The target was a toxin from Alphaproteobacteria, and the sequence used may represent a single domain of it.

Target sequence: MKSIKYARQANADLEDITDYTARTWGAQQAKKYIREIRAQVASIANGDAVYQPLQVARSGMFKCRVNRHLVIFEQTNDEIRIIRILHEAMDVPRQITS

Starting design, an 80-residue minibinder: MPEFLRRIRADSPEERRLAREIRDVERRLEAIQPPERAEVSFILLLSRAEEAGNPVEILRNVLDVARVALERAEERRAAQ

Computed backbone of the complex, before any changes:
């Protein structure tokens, strides 16, 4: 049961995802999808999620899929820090190492 | 939109302080963002306010989202 913190850029990613989803499929779908992302982040923090190390990142970075997005995060003993939330079609190494 | 905060019982001084900060940021955001963005901001703030757990942590998370939304709204306005 680690604490969850979102980096500034992760909160910005969520705003963009919400905006795109709401404009494309409506507000109800946007609410639903944001709740799905939050639920998966909670599962990461609880130790219930399946995730993989992020190969291009230095120590301690991971990725976890939620539908069409990847949650990119770091973890310590006490904390999960959400770094980015990127669409699966994006070049994750470029988005992270830029 | 203060209604998204009604689900959080702000009983301690710290919780009340955080709720005041959120309301202030939200009012500033509403003053500068276009109406079509208000629904997006509401969805984001509501989703964080709906988290289960420690009220102080929930309020801090809501404040973080609100501050990022305000910063980005200010950036968009300045780019005009």
């Amino acid at each position: 049961m680690k604490s969850i913190k979102y980096a500034r850029q992760a909160n910005a990613d969520l705003e963009d995802i919400t905006d795109y989803t709401a404009r494309t499929w409506g507000a109800q779908q946007a609410k639903k999808y944001i709740r799905e992302i939050r639920a998966q982040v909670a599962s990461i923090a609880n130790g219930d999620a399946v995730y993989q190390p992020l190969q291009v990142a230095r120590s301690g970075m991971f990725k976890c899929r939620v539908n069409r997005h990847l949650v990119i995060f770091e973890q310590t003993n006490d904390e999960i820090r959400i770094i980015r939330i990127l669409h699966e079609a994006m070049d994750v190494p470029r988005q992270i190492t830029s | 939109m203060p209604e998204f905060l009604r689900r959080i019982r702000a009983d301690s001084p710290e919780e009340r302080r955080l709720a005041r900060e959120i309301r202030d940021v939200e009012r500033r955001l509403e003053a500068i963002q276009p109406p079509e963005r208000a629904e997006v901001s509401f969805i984001l703030l509501l989703s964080r306010a709906e988290e289960a757990g420690n009220p102080v942590e929930i309020l801090r998370n809501v404040l973080d989202v609100a501050r990022v939304a305000l910063e980005r709204a200010e950036e968009r306005r300045a780019a005009q």

The site was mainly helical. Target residues Leu14, Thr18 and Ile34 offered packing surface, bordered by acidic Glu15, Asp16 and Asp19 and basic Arg8, Arg35 and Arg38, with a short strand alongside. The binder approached with its second and third helices. Every structure, gain, loss and neutral effect here was computed, not measured.

Each step applied substitutions to the best binder so far, called the parent sequence.

## Step 1: Ala69 to Phe

Ala69, on the binder's third helix, only grazed the target's Glu15. With Phe, predicted binding increased. The ring packed against Glu15, probably covering side-chain carbons that Ala could hardly reach. Elsewhere, the binder's Leu44 gained contact with the target's Ile34, while contacts with its Ala27 and Arg35 were lost. Phe69 was kept.

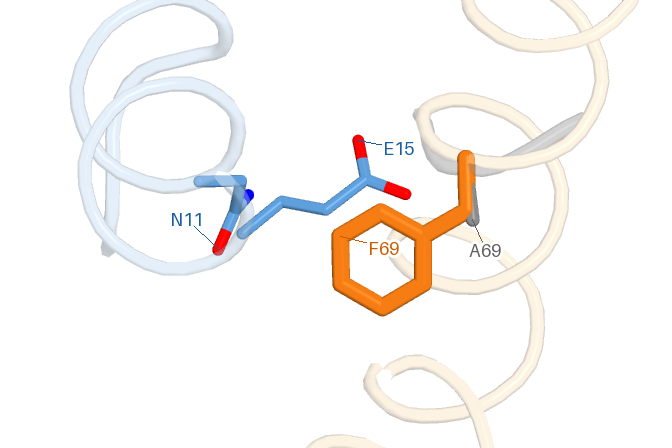
Ala69 to Phe near Asn11 and Glu15, with the old side chain gray, the new one orange and target residues blue. The close-ups each come from a single predicted structure, whose polar contacts are dashed; the text follows the consensus of the predictions, so the two can differ.

## Step 2: Asp64 to Asn

Asp64, also on the third helix, had no lasting target contact. The Asn variant was expected to bind less tightly and was dropped. Asn made no steady contact either, leaving the decline unexplained.

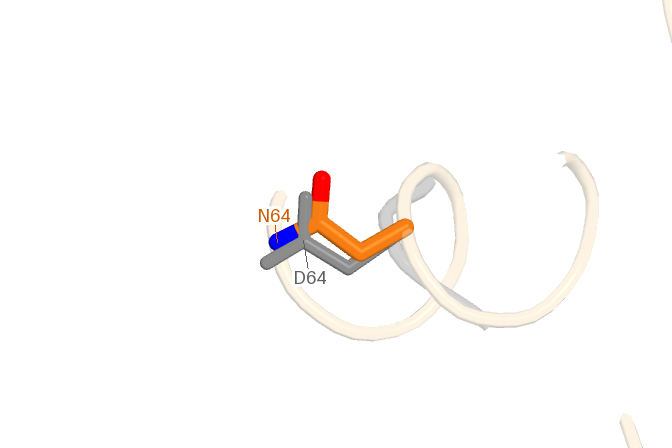
Asp64 to Asn, with no target residue close enough to draw.

## Step 3: Ala52 to Gly

Ala52 lay in the loop after the second helix, without steady target contact. With Gly, modelled binding moved downward. The binder's Glu51 gained a hydrogen bond to the target's Tyr6, but Ser47 lost one to the target's Arg38. Gly may have loosened the loop, and Ala stayed.

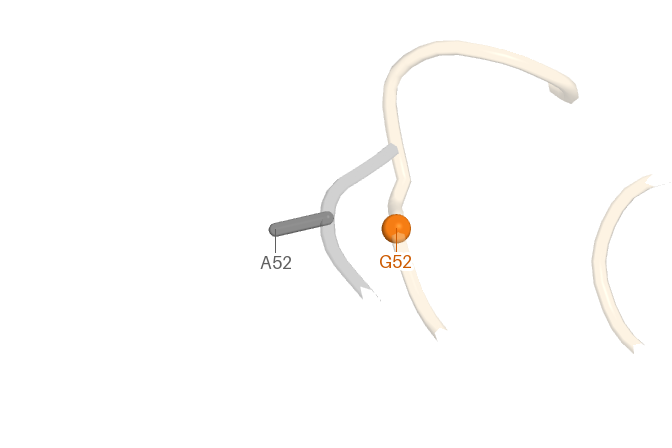
Ala52 to Gly, with no target residue within drawing range.

## Step 4: Val40 to Asn, Leu44 to Ile, Ser47 to Thr, Arg48 to Val

All four sat on the second helix. Val40 rested on the target's Thr18 and Asp19, and Leu44 on its Leu14, Glu15, Thr18 and Ile34. Ser47 hydrogen-bonded to the target's Arg38, while Arg48 lay against its Tyr6 and hydrogen-bonded to Asn11.

Predicted affinity was similar to that of the parent sequence, which was retained. Asn40 and Ile44 preserved the packing, and Asn40 added a hydrogen bond to Asp19. Thr47 shifted to the target's Ile34 and Arg35, and Val48 to Arg38. Gains and losses may have cancelled.

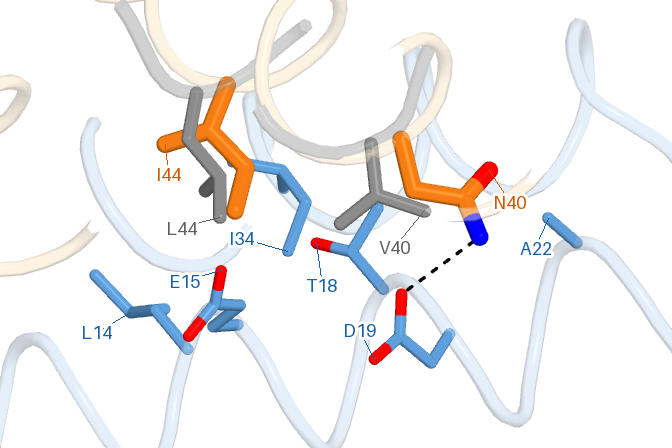
Leu44 to Ile and Val40 to Asn, with target residues Leu14, Glu15, Thr18, Asp19, Ala22 and Ile34.

## Step 5: Arg37 to Lys, Arg48 to Glu, Glu57 to Thr, Glu75 to Ala

On the second helix, Arg37 formed a salt bridge with the target's Asp19, and Arg48 met its Tyr6 and Asn11. On the third, Glu57 brushed the target's Lys5, and Glu75 had no steady partner.

This sequence bound more tightly in the prediction, and all four substitutions were carried forward. Lys37 preserved its salt bridge, Glu48 formed one with the target's Arg38, and Thr57 and Ala75 made no stable contact. Reversing a positive charge near Arg38 was a plausible contributor, though it was never tested alone.

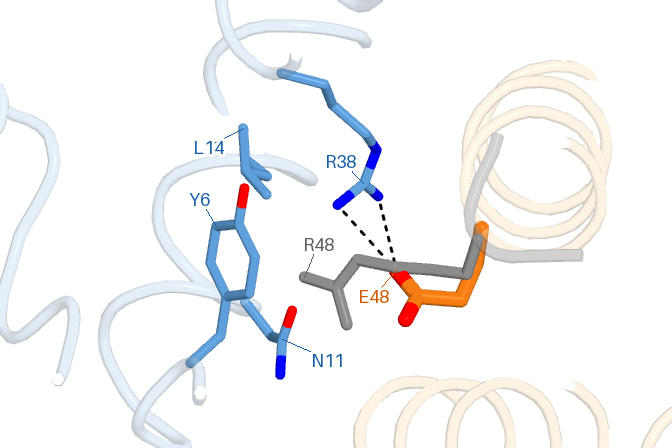
Arg48 to Glu among target residues Tyr6, Asn11, Leu14 and Arg38.

## Step 6: Val65 to Leu

Val65, on the third helix, scarcely reached the target's Asn11. Leu was predicted to enhance binding and was adopted. It packed on Asn11, and the longer side chain probably seated the helix better: the binder's Asn61 and Arg72 gained hydrogen bonds to the target backbone at Ile4 and Ala12, respectively. Binder Leu44 also gained a backbone hydrogen bond to the target's Arg38.

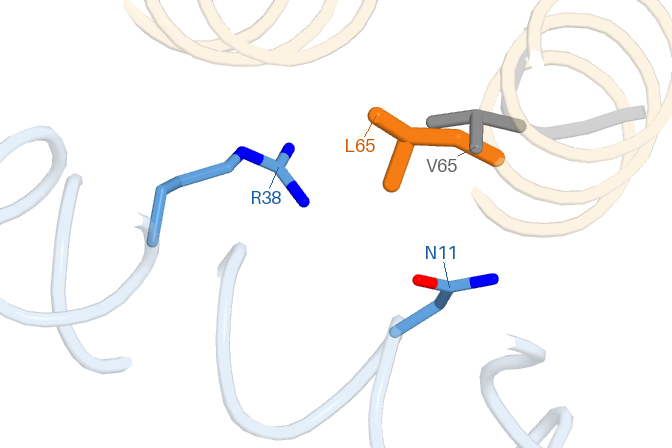
Val65 to Leu, with target residues Asn11 and Arg38.

## Step 7: Glu39 to Ile, Ile43 to Met, Leu44 to Arg, Asn61 to Ala

Glu39 skimmed the target's Ala27, Ile43 lay against its Thr18, Ala27 and Lys31, Leu44 covered the patch around its Leu14 and Ile34, and Asn61 bonded to its Ile4 backbone.

Computed binding decreased sharply, and the set was discarded. No reliable binding arrangement emerged. Placing charged Arg on a largely nonpolar patch could have been costly, but the other substitutions may have contributed.

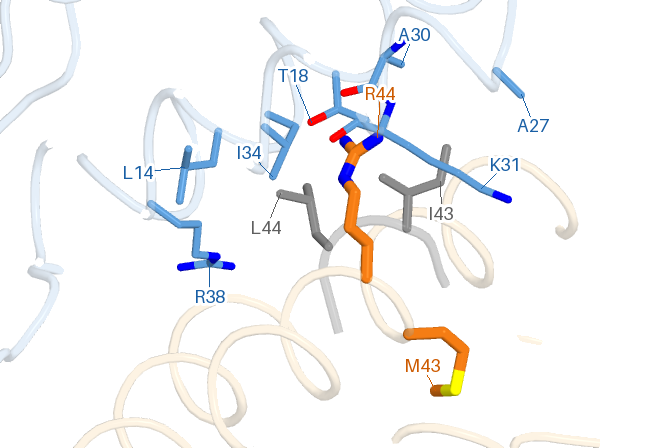
Leu44 to Arg and Ile43 to Met, overlaid on the parent sequence's pose, near target residues including Leu14, Thr18, Lys31 and Ile34.

## Step 8: Leu44 to Tyr

Leu44 nestled among the target's Leu14, Glu15, Thr18 and Ile34. With Tyr, the binder was expected to hold far less tightly, so Leu stayed. The binder shifted, leaving Tyr only marginally against the target's Ile34 and Arg38. The third helix gained packing, but binder residues Val40, Ile43 and Ser47 lost contacts. The rigid ring was probably too large for the space.

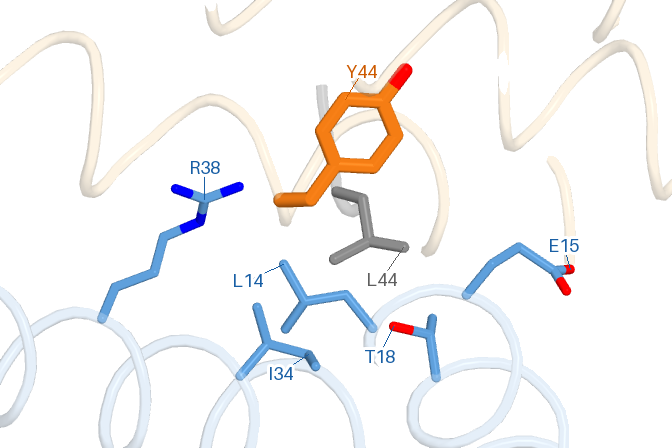
Leu44 to Tyr, with target residues Leu14, Glu15, Thr18, Ile34 and Arg38.

## Step 9: Lys37 to Arg, Leu44 to Met, Arg72 to Glu, Arg76 to His

Lys37 paired with the target's Asp19, and Leu44 occupied the same nonpolar patch. On the third helix, Arg72 contacted the target's Ala12 and formed salt bridges with its Glu15 and Asp16, while Arg76 also paired with Glu15.

Modelled binding moved steeply downward, and none of these was kept. The complex could not be placed with confidence. Glu72 would have faced like charges, a likely penalty that could not be separated from the other substitutions.

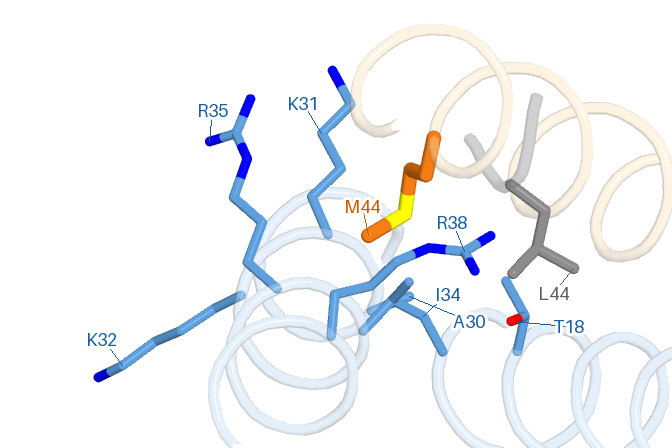
Leu44 to Met, overlaid on the parent sequence's pose, near target residues including Thr18, Lys31, Ile34 and Arg38.

## Step 10: Arg60 to Glu

Arg60, on the third helix, had no persistent target contact. The Glu variant had higher predicted affinity and became the parent sequence. Glu60 formed a salt bridge with Lys5 on the target's strand, and the binder's Asn61 gained a hydrogen bond to that lysine. Complementary charge probably secured this edge of the interface.

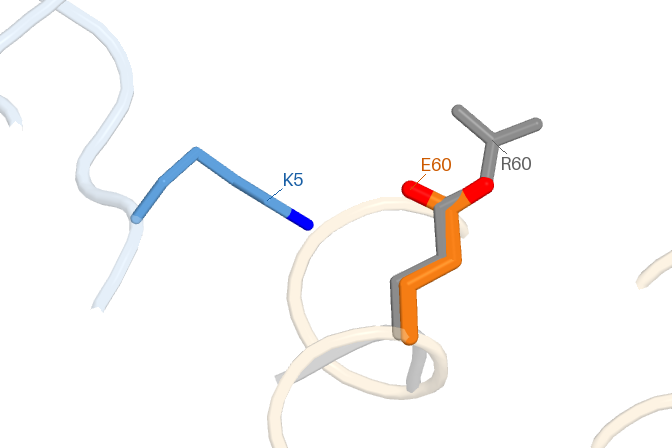
Arg60 to Glu beside the target's Lys5.

## Step 11: Phe69 to His

Phe69 lay against the target's Glu15. The His sequence bound much more loosely in the prediction, so Phe remained. No dependable pose was found. A smaller, polar ring may have been a poor replacement for Phe's hydrophobic face.

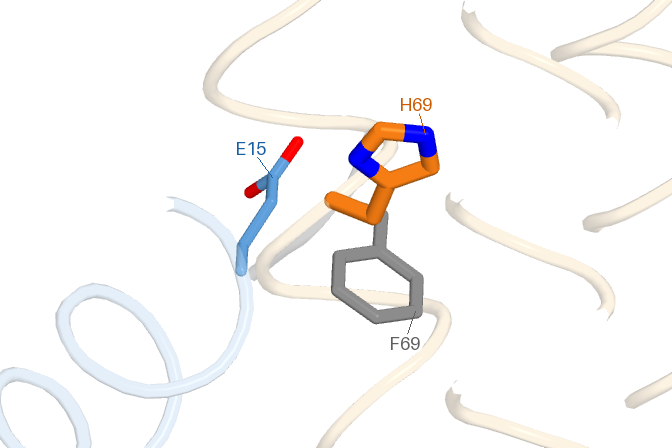
Phe69 to His beside the target's Glu15.

## Step 12: Glu50 to Tyr

Glu50, at the end of the second helix, made only glancing contact with the target's Arg35. Tyr was predicted to reduce binding greatly and was rejected. It found no steady partner, and the binder's Arg72 lost its hydrogen bond to the target's Ala12. These small differences did not account for so large a fall.

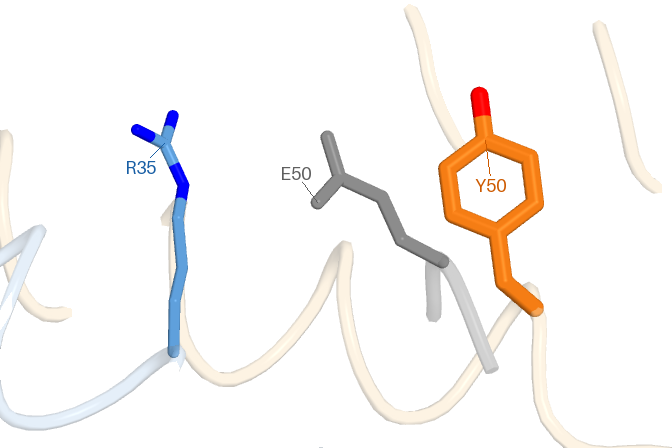
Glu50 to Tyr near the target's Arg35.

## Step 13: Phe69 to Arg

Phe69 still packed on the target's Glu15. With Arg, computed binding showed a large decrease, and Phe was retained. Despite the opposite charge on Glu15, the variant had no trustworthy pose. Together with the Ala and His results, this suggested that the position needed nonpolar bulk.

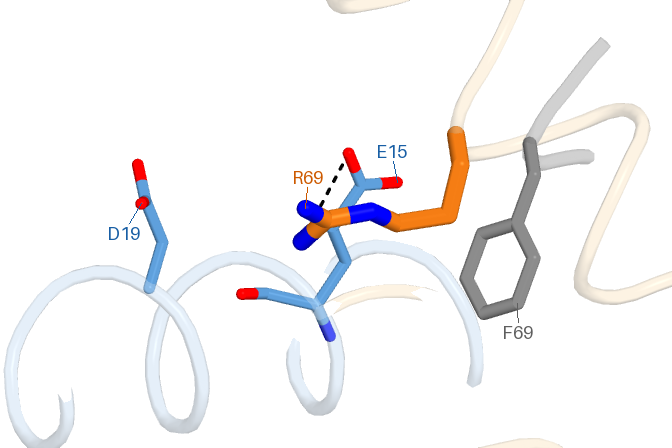
Phe69 to Arg, with target residues Glu15 and Asp19.

## Step 14: Arg72 to Gln

Arg72 packed on the target's Ala12, hydrogen-bonded to its backbone and paired with Glu15 and Asp16. The Gln variant was expected to bind far less tightly and was set aside. Gln only brushed Ala12 and Glu15, apparently lacking the reach and charge to do Arg's work. A new salt bridge from the binder's Lys37 to Glu15 did not compensate.

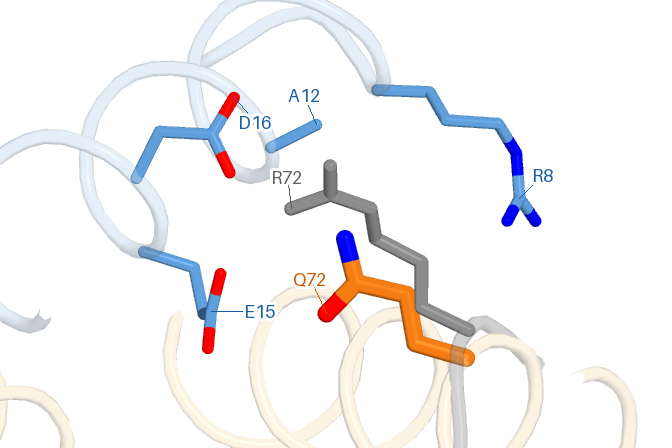
Arg72 to Gln, with target residues Arg8, Ala12, Glu15 and Asp16.

## Step 15: Ile43 to Glu, Glu60 to Val, Glu71 to Arg, Arg72 to Gln

Ile43 rested on the target's Thr18 and Lys31. Glu60 paired with its Lys5, Glu71 with its Arg8, and Arg72 with its Glu15 and Asp16.

Modelled binding moved far downward, and the parent sequence stood. No convincing complex was obtained. Gln72 had already been damaging alone, so the cost of the others, including Arg71 opposite the positive Arg8, remained unknown.

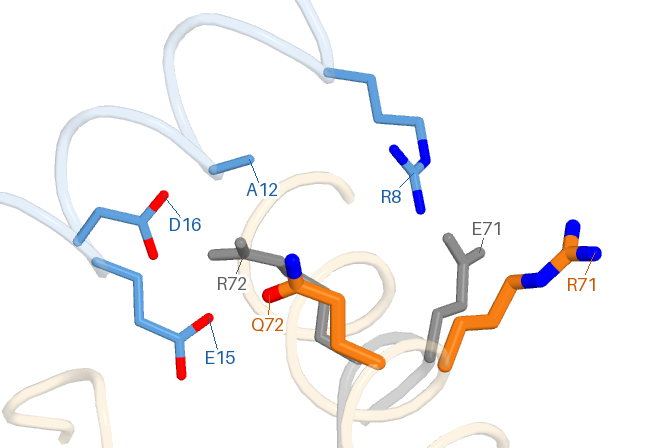
Arg72 to Gln and Glu71 to Arg, overlaid on the parent sequence's pose, with target residues Arg8, Ala12, Glu15 and Asp16.

## Step 16: Glu51 to Pro

Glu51, in the loop after the second helix, packed on the target's Arg38. Predicted affinity with Pro was much lower, and Glu stayed. Pro made no lasting contact, and the binder moved. Despite some new packing elsewhere, its Val40, Ile43 and Leu44 lost the target's Asp19, Thr18 and Leu14, respectively. Proline's constrained backbone may have distorted the loop.

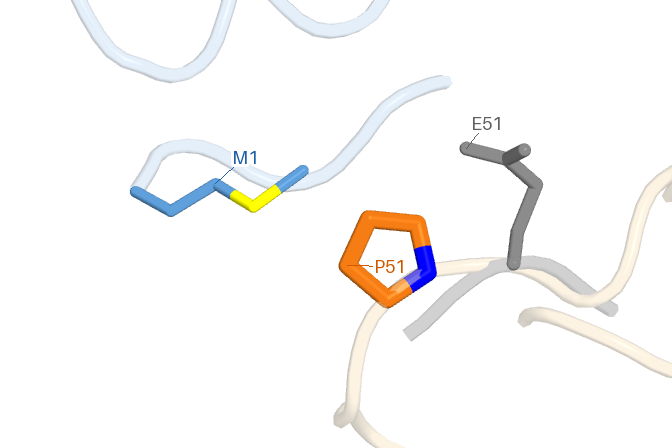
Glu51 to Pro, with the earlier binder overlaid on the new pose and the target's Met1 drawn.

## The best design and what the target favored

The best design came from step 10 and carried Lys37, Glu48, Thr57, Glu60, Leu65, Phe69 and Ala75. It was predicted to bind far better than the start, with a confidently modelled interface.

Final sequence: MPEFLRRIRADSPEERRLAREIRDVERRLEAIQPPEKAEVSFILLLSEAEEAGNPVTILENVLDLARVFLERAEARRAAQ

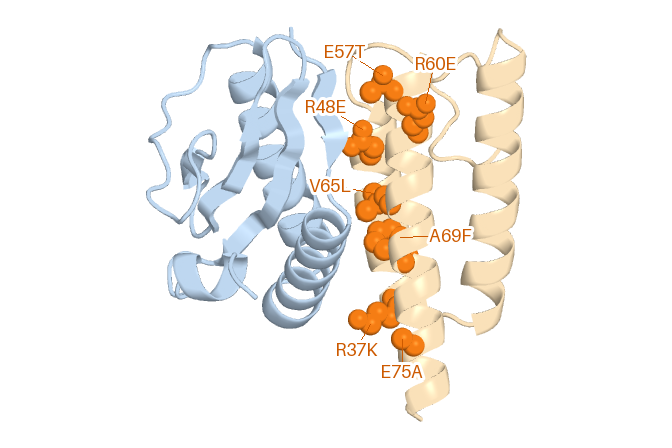
The final complex, with the target pale blue, the binder pale orange and side chains that differ from the start as orange spheres.

The predictions favored a nonpolar center. Binder position 44 suited Leu against the target's Leu14, Thr18 and Ile34, with Ile tolerated in one combination and Val40 and Ile43 packing alongside. On the third helix, Leu65 suited the target's Asn11 and Phe69 its Glu15, with binder Val68 between them.

Around that center, they favored complementary charges. The best-supported were binder Arg72 against the target's Glu15 and Asp16, and binder Glu60 against its Lys5. Binder Lys37, Glu48 and Glu71 paired with the target's Asp19, Arg38 and Arg8, respectively, but were not tested singly.

They argued against Tyr at binder position 44, His or Arg at 69, Gln at 72, and Pro51 or Gly52 in the loop. Tyr50 and Asn64 also lowered predicted binding, so even positions with little target contact were not free to change.